The target is a phage gp6-like head-tail connector protein from Bacilli.

Target sequence: MAEFITASELADELHIDQTPEELATLGALIKDASAIVRGSISPDLTEADALVKAPEQFNRLVGSVATSLYYDRALTNGFSHGQMIILQQITGIVKGGA

Starting nanobody, numbered sequentially along the chain: QVQLQESGGGLVQAGGSLRLSCAVSGITFDDYILYWYRQAPGKQRELVAIISSSGIIFYADSAKGRFTISRDNTKNTVYLQMDNLKPEDTAVYYCNAEDELGRYWGQGTQVTVSS

This is the structural model for those sequences.
Amino acid sequence: MAEFITASELADELHIDQTPEELATLGALIKDASAIVRGSISPDLTEADALVKAPEQFNRLVGSVATSLYYDRALTNGFSHGQMIILQQITGIVKGGA
Amino acid sequence: QVQLQESGGGLVQAGGSLRLSCAVSGITFDDYILYWYRQAPGKQRELVAIISSSGIIFYADSAKGRFTISRDNTKNTVYLQMDNLKPEDTAVYYCNAEDELGRYWGQGTQVTVSS
């Protein structure tokens, strides 16, 4: 069963030391990434709905956006091309998956 | 109860500026992710900007370079500074707050940009 990405999992993927400070930072960035992704798709999309409808795509995109936020706190260049592709996939699933 | 009240809308000529405010009443303003959305006539509500509890800021493409979101935790207020306004920016602007329990919406403030 797919679960929502954790700060510890992201830290492992990025080879970041898992100090309490880094885990707190990554946890906050994951929350922020979730909000950015969901807000860009629909004002009504909850984290729970996204995890039910498109768990793998949502986790991958949230992890990718959180990584971008870790290195560039303002997402100065917006979503990358690869992030936009996943965003479009999630959007199709959420809005087309009646 | 969390309540949001937008203000600062109005009529402005193209090229002009407006500053929207959203006063949030509630116990834990600092913990909320705050959003500005807008809805033009006949269109769906669309994201304008996000400011997170940790201070992360995100702008939709339509807002980049012209709009600035900010928050003042001492006044429990989120702001949207809108510069170089265009007729296409005409919409009702809504602030929105999110916590673990859900999203909370204001009633909106009308912005009208004349050519």

Every structure and binding change described here is computed, and none is measured.

## Trial 1: three neighbours in CDR2

Is G55->N + I56->V + I57->K predicted to give a stronger binder, a weaker one, or no change?

Result: Essentially no change. The shorter V56 still rests against target D32 and L69 but loses isoleucine's reach to L29 and R73. Position 55 makes no lasting contact, and either residue at 57 only grazes target R73 and A74. The starting design remains the incumbent.

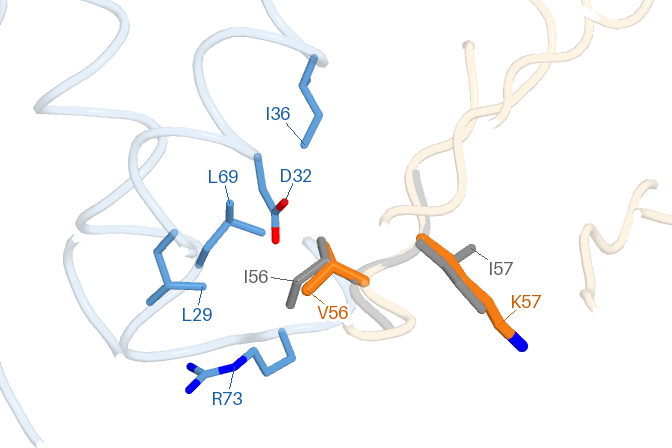
I56->V and I57->K near target L29, D32, L69 and R73, with old side chains gray, new ones orange and target residues blue. Each close-up shows one of several predicted models, with close polar atoms joined by dashes; some don't hold up in repeat predictions, and the text doesn't count them.

## Trial 2: CDR2 and CDR3

What does S53->N + I56->V + R103->S do to predicted binding?

Result: It enhances binding. Binder R103 hydrogen-bonds to the backbone of target P43, but also puts a positive charge near target R38. Serine gives up both interactions. Position 53 stays out of contact and V56 behaves as in trial 1, so relief of charge repulsion is a plausible cause, though it is not isolated. This design becomes the incumbent.

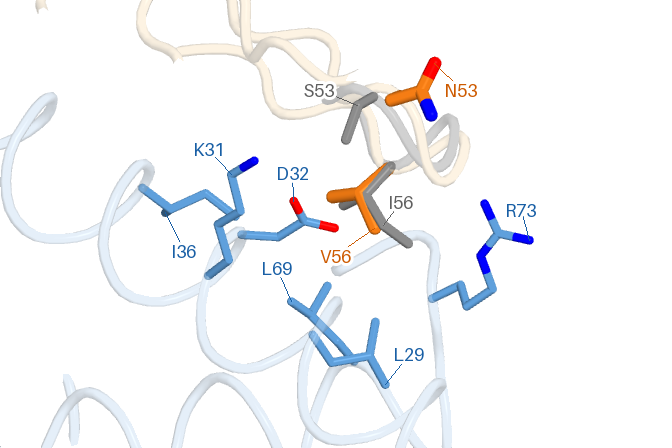
I56->V and S53->N, with target L29, K31, D32, L69 and R73.

## Trial 3: two serines and a phenylalanine

What consequence does S52->L + S54->A + F58->W have for modelled binding?

Result: Binding becomes much weaker. In CDR2, S52 and S54 each donate a hydrogen bond to the carboxylate of target D32, which leucine and alanine cannot do. L52 instead presses against D32 and I36, probably covering a charge left without partners. W58 keeps phenylalanine's contacts with target I36, L75 and F79 and adds G78, while binder Y35 loses target A35 and binder V56 loses target L69. The incumbent stays.

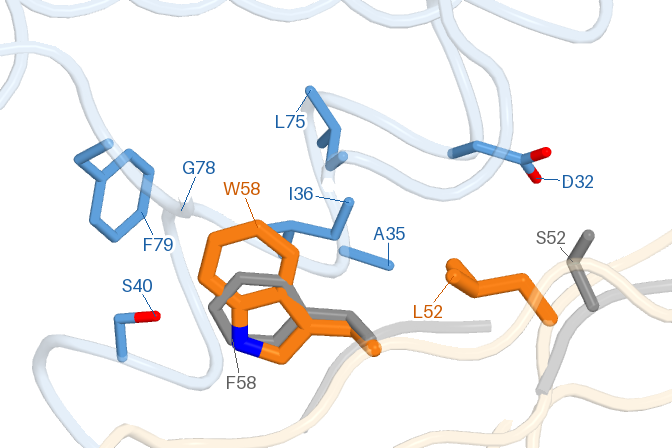
F58->W and S52->L, with target D32, I36, L75, G78 and F79.

## Trial 4: along CDR2

Is S52->Q + V56->I + F58->L expected to increase affinity?

Result: No; a large decrease is expected. The variant cannot be placed reliably on the target, so its contacts are unknown. I56 is tolerated in the starting design, which points to the other swaps. Glutamine may be too long for serine's place beside target D32, and leucine may cover the hydrophobic I36, L75 and F79 patch less well than a ring. Nothing is carried forward.

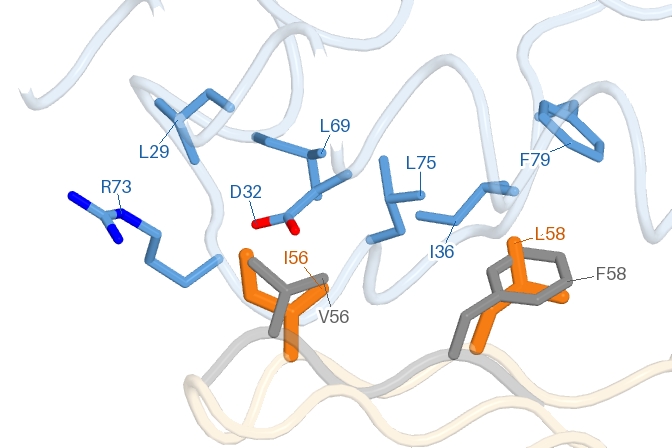
V56->I and F58->L, with target D32, I36, L69, L75 and F79.

## Trial 5: CDR1 and CDR2

Does I33->L + S54->Y favour predicted binding or disfavour it?

Result: It strongly disfavours it. L33 keeps target A35 and trades K31 for D32, while binder D31 gains contact with target K31. Y54 lies against target A28 and gives up serine's hydrogen bond to D32. Tyrosine has a hydroxyl too, but apparently holds it too far out to serve. The incumbent is unchanged.

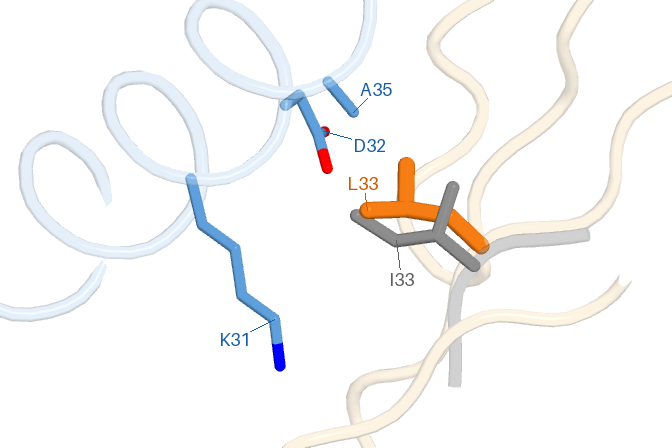
I33->L beside target K31, D32 and A35.

## Trial 6: proline and tryptophan in CDR1

Is D31->P + Y35->W a stronger binder in the model, a weaker one, or unchanged?

Result: A weaker binder. P31 loses aspartate's glancing contact with target K31. W35 still lies against target A35 and even adds a hydrogen bond to its backbone, so the contacts do not readily explain the decline. Proline may constrain the loop, or the larger ring may fit awkwardly. Both swaps are dropped.

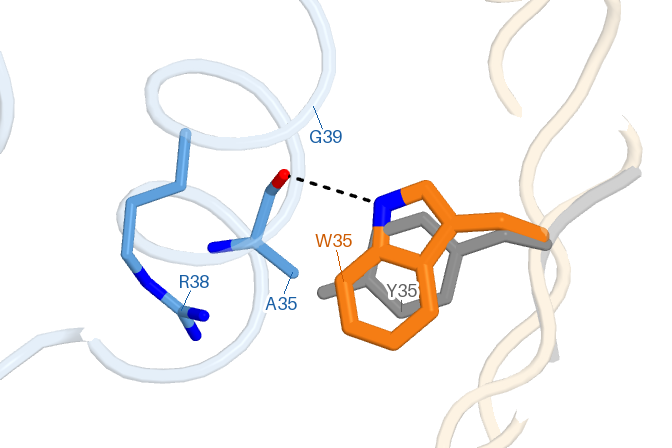
Y35->W near target A35, R38 and G39.

## Trial 7: positions 33 and 35

What does I33->L + Y35->Q do to computed binding?

Result: It leaves binding about unchanged. L33 again meets target D32 and A35. Q35 lets go of target A35, but binder I50 picks up that contact, and binder E100 forms a salt bridge with target K31. The tyrosine ring looks dispensable, and the tolerance of L33 here suggests that S54->Y is the costlier swap in trial 5. The incumbent stays.

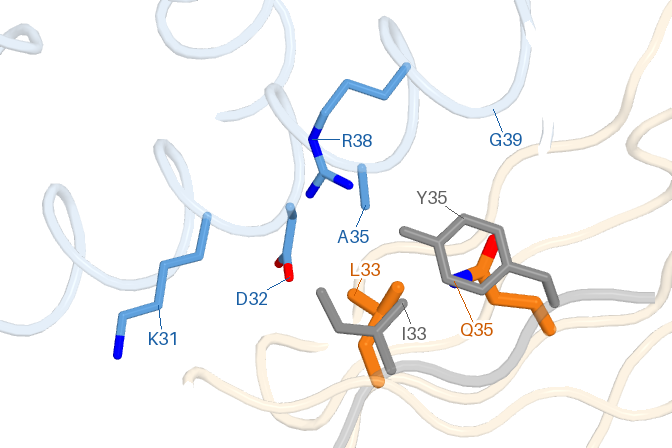
I33->L and Y35->Q, with target K31, D32, A35, R38 and G39.

## Trial 8: an aspartate and two isoleucines

What consequence does D31->G + I33->Q + I50->T have for predicted binding?

Result: Binding becomes weaker. Binder G31 and Q33 both lose target K31, although Q33 keeps A35, and T50 only brushes target I36. Elsewhere, binder R45 loses target P43, and binder Y35 gains a hydrogen bond to the target A35 backbone. Polar side chains probably cover the nonpolar A35 and I36 less well than the isoleucines do. These swaps are not kept.

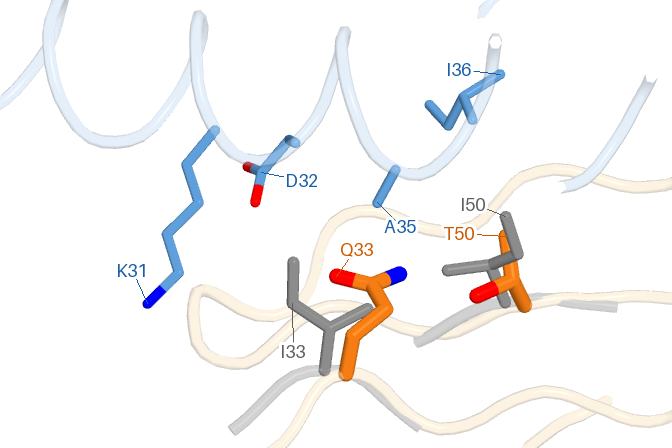
I33->Q and I50->T, with target K31, D32, A35 and I36.

## Trial 9: positions 31 and 56

Is D31->Y + V56->H expected to increase affinity?

Result: No; a large decrease is expected. Y31 makes no lasting contact. H56 keeps target L69, reaches L29 and hydrogen-bonds to D32, so the contacts alone do not account for the loss. A polar ring may be costly to bury between leucines, or the binder may miss the negative charge of its D31 near target K31. The incumbent holds.

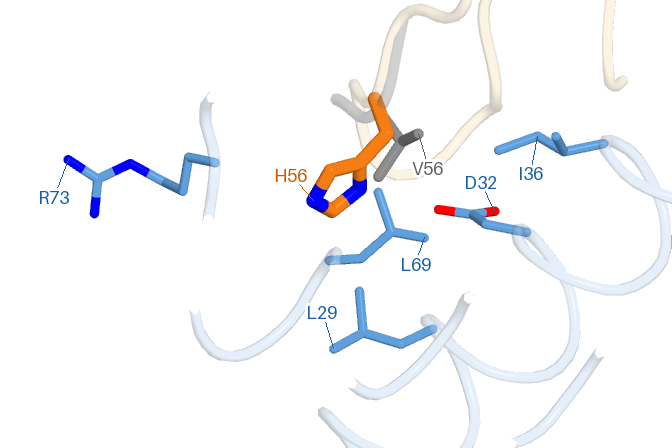
V56->H among target L29, D32, I36, L69 and R73.

## Trial 10: CDR1 and CDR3

Does Y35->S + E100->D favour modelled binding or disfavour it?

Result: It favours it. D100 forms a salt bridge with target K31 that the incumbent's E100 lacks. S35 leaves target A35, but binder I50 takes up that contact. Binder Y37 also reaches target G39, and binder I57 forms a backbone-to-backbone hydrogen bond with target R73. Removing the ring may let the surfaces settle closer, though neither swap is tested alone. This is the new incumbent.

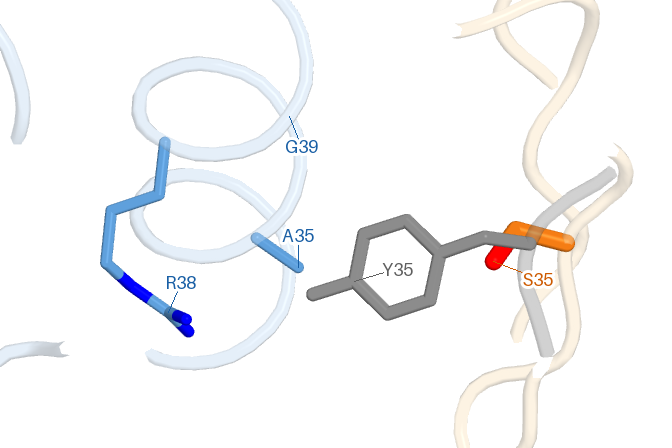
Y35->S near target A35, R38 and G39.

## Trial 11: positions 54, 57 and 58

Is S54->V + I57->V + F58->Y predicted to be stronger, weaker or no different?

Result: Weaker. The incumbent's S54 hydrogen-bonds to target D32 and also makes a backbone hydrogen bond with R73, whereas V54 simply rests on target A28. V57 loses its own backbone bond to R73. Y58 keeps target I36, L75 and F79, so the missing hydrogen bonds seem the likelier cause. The incumbent remains.

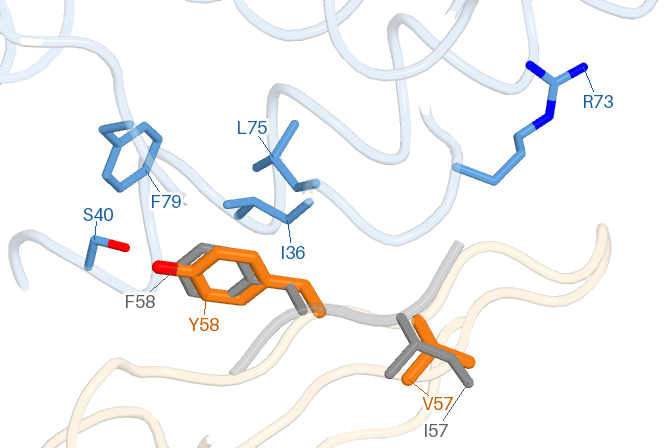
F58->Y and I57->V, with target I36, R73, L75 and F79.

## Trial 12: two hydrophobic residues and an aspartate

What does V56->I + F58->L + D100->T do to predicted binding?

Result: It severely impairs binding. The model finds no dependable arrangement for the complex. Threonine lacks the charge for a salt bridge with target K31, and leucine again replaces the ring that covers target I36, L75 and F79. Either could contribute, and all the swaps are discarded.

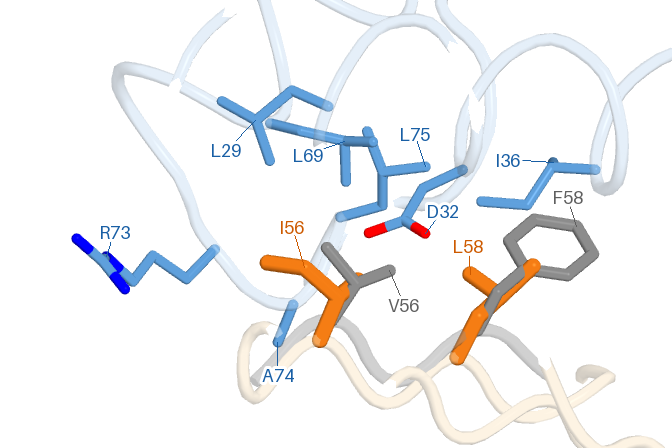
V56->I and F58->L, with target D32, I36, L69, R73 and L75.

## Trial 13: positions 34, 50 and 57

What consequence does L34->N + I50->V + I57->K have for computed binding?

Result: Binding becomes stronger. V50 gives up target A35 but keeps I36, which the similarly sized, polar threonine hardly reaches in trial 8. K57 retains the backbone bond to target R73, and binder I33 gains target D32. Position 34 has no lasting target contact before or after. These small shifts do not clearly explain the gain, but the design becomes the incumbent.

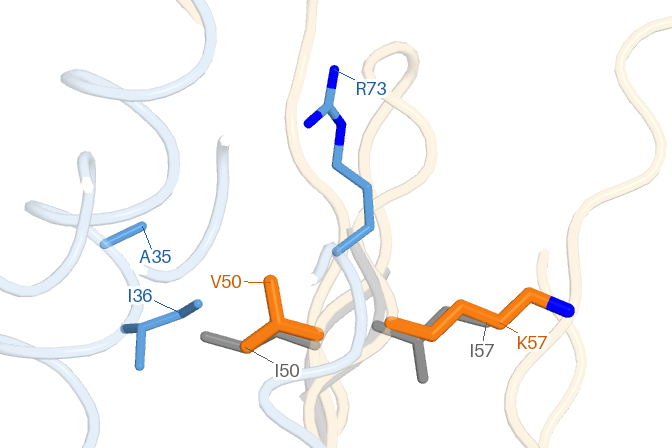
I50->V and I57->K, with target A35, I36 and R73.

## Trial 14: positions 52, 58 and 98

Is S52->N + F58->I + E98->L expected to increase affinity?

Result: No; a steep decrease is expected. The model cannot settle on a binding geometry. Leucine removes the charge that pairs binder E98 with target R38, isoleucine removes the ring at 58, and asparagine may be too bulky beside target D32. Their effects cannot be separated, and the incumbent stays.

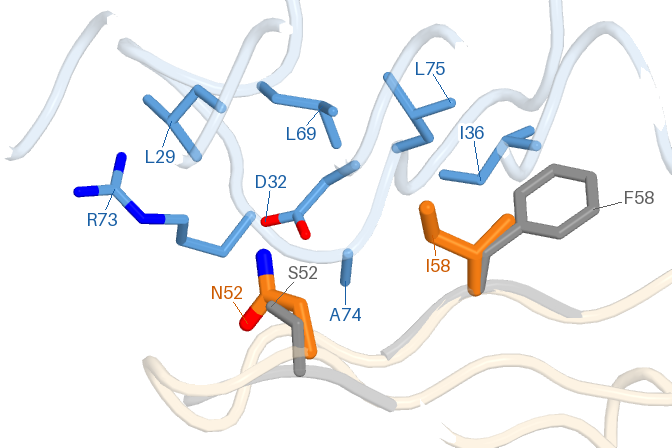
F58->I and S52->N laid onto the earlier design's pose, with target D32, I36, L69 and L75.

## Trial 15: positions 52, 56 and 98

Does S52->D + V56->I + E98->I favour predicted binding or disfavour it?

Result: It heavily disfavours it. D52 sets a negative charge against target D32 in place of a hydrogen bond, and binder S54 loses its bond to D32 too. I98 only skims target A35 and R38, with no salt bridge. I56 regains target L29 and R73 but loses D32. Repulsion and lost polar pairings probably dominate. The swaps are dropped.

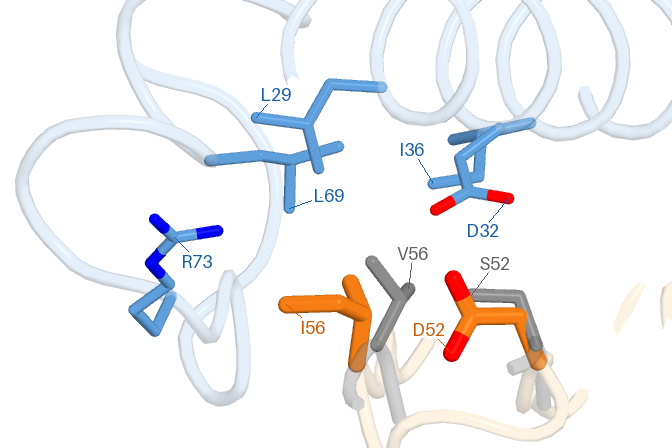
V56->I and S52->D, with target L29, D32, L69 and R73.

## Trial 16: two glutamates

Is I33->E + D100->E stronger in the model, weaker, or unchanged?

Result: Much weaker. The placement of the binder is too uncertain to read contacts from. Earlier incumbents accommodate E100, so E33 is the likelier problem: it would put a carboxylate near target D32, where isoleucine offers a nonpolar surface. The incumbent is kept.

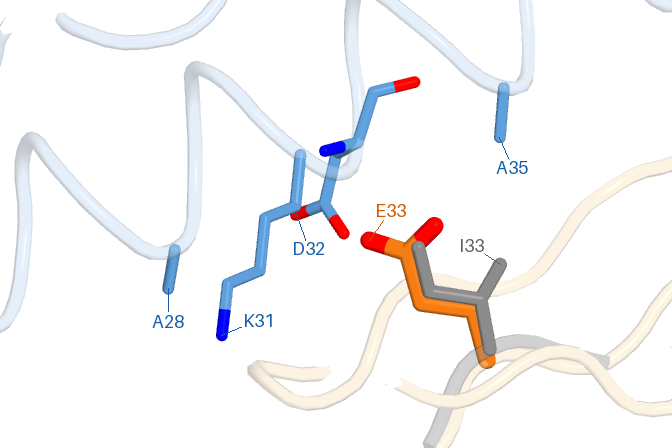
I33->E laid onto the earlier design's pose, with target A28, K31, D32 and A35.

## Trial 17: alternating positions in CDR2

What does S54->E + V56->I + F58->L do to modelled binding?

Result: It greatly impairs binding. Again no trustworthy complex emerges. Glutamate would replace a hydrogen-bond donor to target D32 with a like charge, and L58 again lacks the ring. Both are plausible causes, and the incumbent stands.

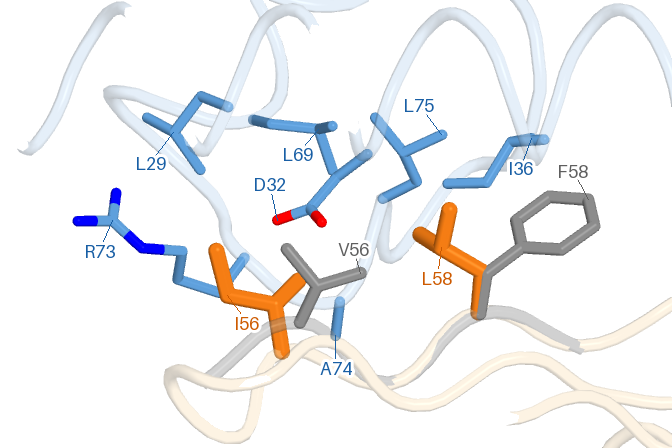
F58->L and V56->I laid onto the earlier design's pose, with target D32, I36, L69, R73 and L75.

## The final design

The best design comes from trial 13 and carries L34->N + Y35->S + I50->V + S53->N + I56->V + I57->K + E100->D + R103->S. It is predicted to bind far better than the start, with a confidently modelled interface.

Final sequence: QVQLQESGGGLVQAGGSLRLSCAVSGITFDDYINSWYRQAPGKQRELVAVISNSGVKFYADSAKGRFTISRDNTKNTVYLQMDNLKPEDTAVYYCNAEDDLGSYWGQGTQVTVSS

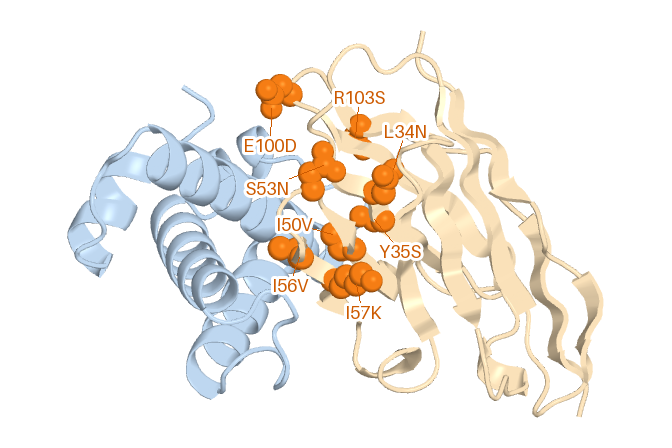
The final complex, with the target pale blue, the binder pale orange and side chains that differ from the start as orange spheres.

## What this target wants

The predictions favour serines at binder positions 52 and 54, hydrogen-bonded to target D32, and phenylalanine at 58 over target I36, L75 and F79. Every trial that replaces one of these fares worse, though always alongside other swaps.

Around them, the predictions favour aliphatic side chains: I33 against target K31, D32 and A35, V50 against I36, and V56 against D32 and L69. Position 57 bonds to target R73 through its backbone, with either isoleucine or lysine. Acidic E98 and D100 pair with target R38 and K31, and the best designs have a small serine at 35. Framework Y37, R45, L47 and W105 cover target G39 and P43 and are never varied.

The predictions argue against acids near target D32, a positive charge near target R38, polar replacements at binder 33, 50 and 56, and loss of the ring at 58. Extra contacts are no guarantee either, since W35 and H56 each add a hydrogen bond in designs predicted to bind less well.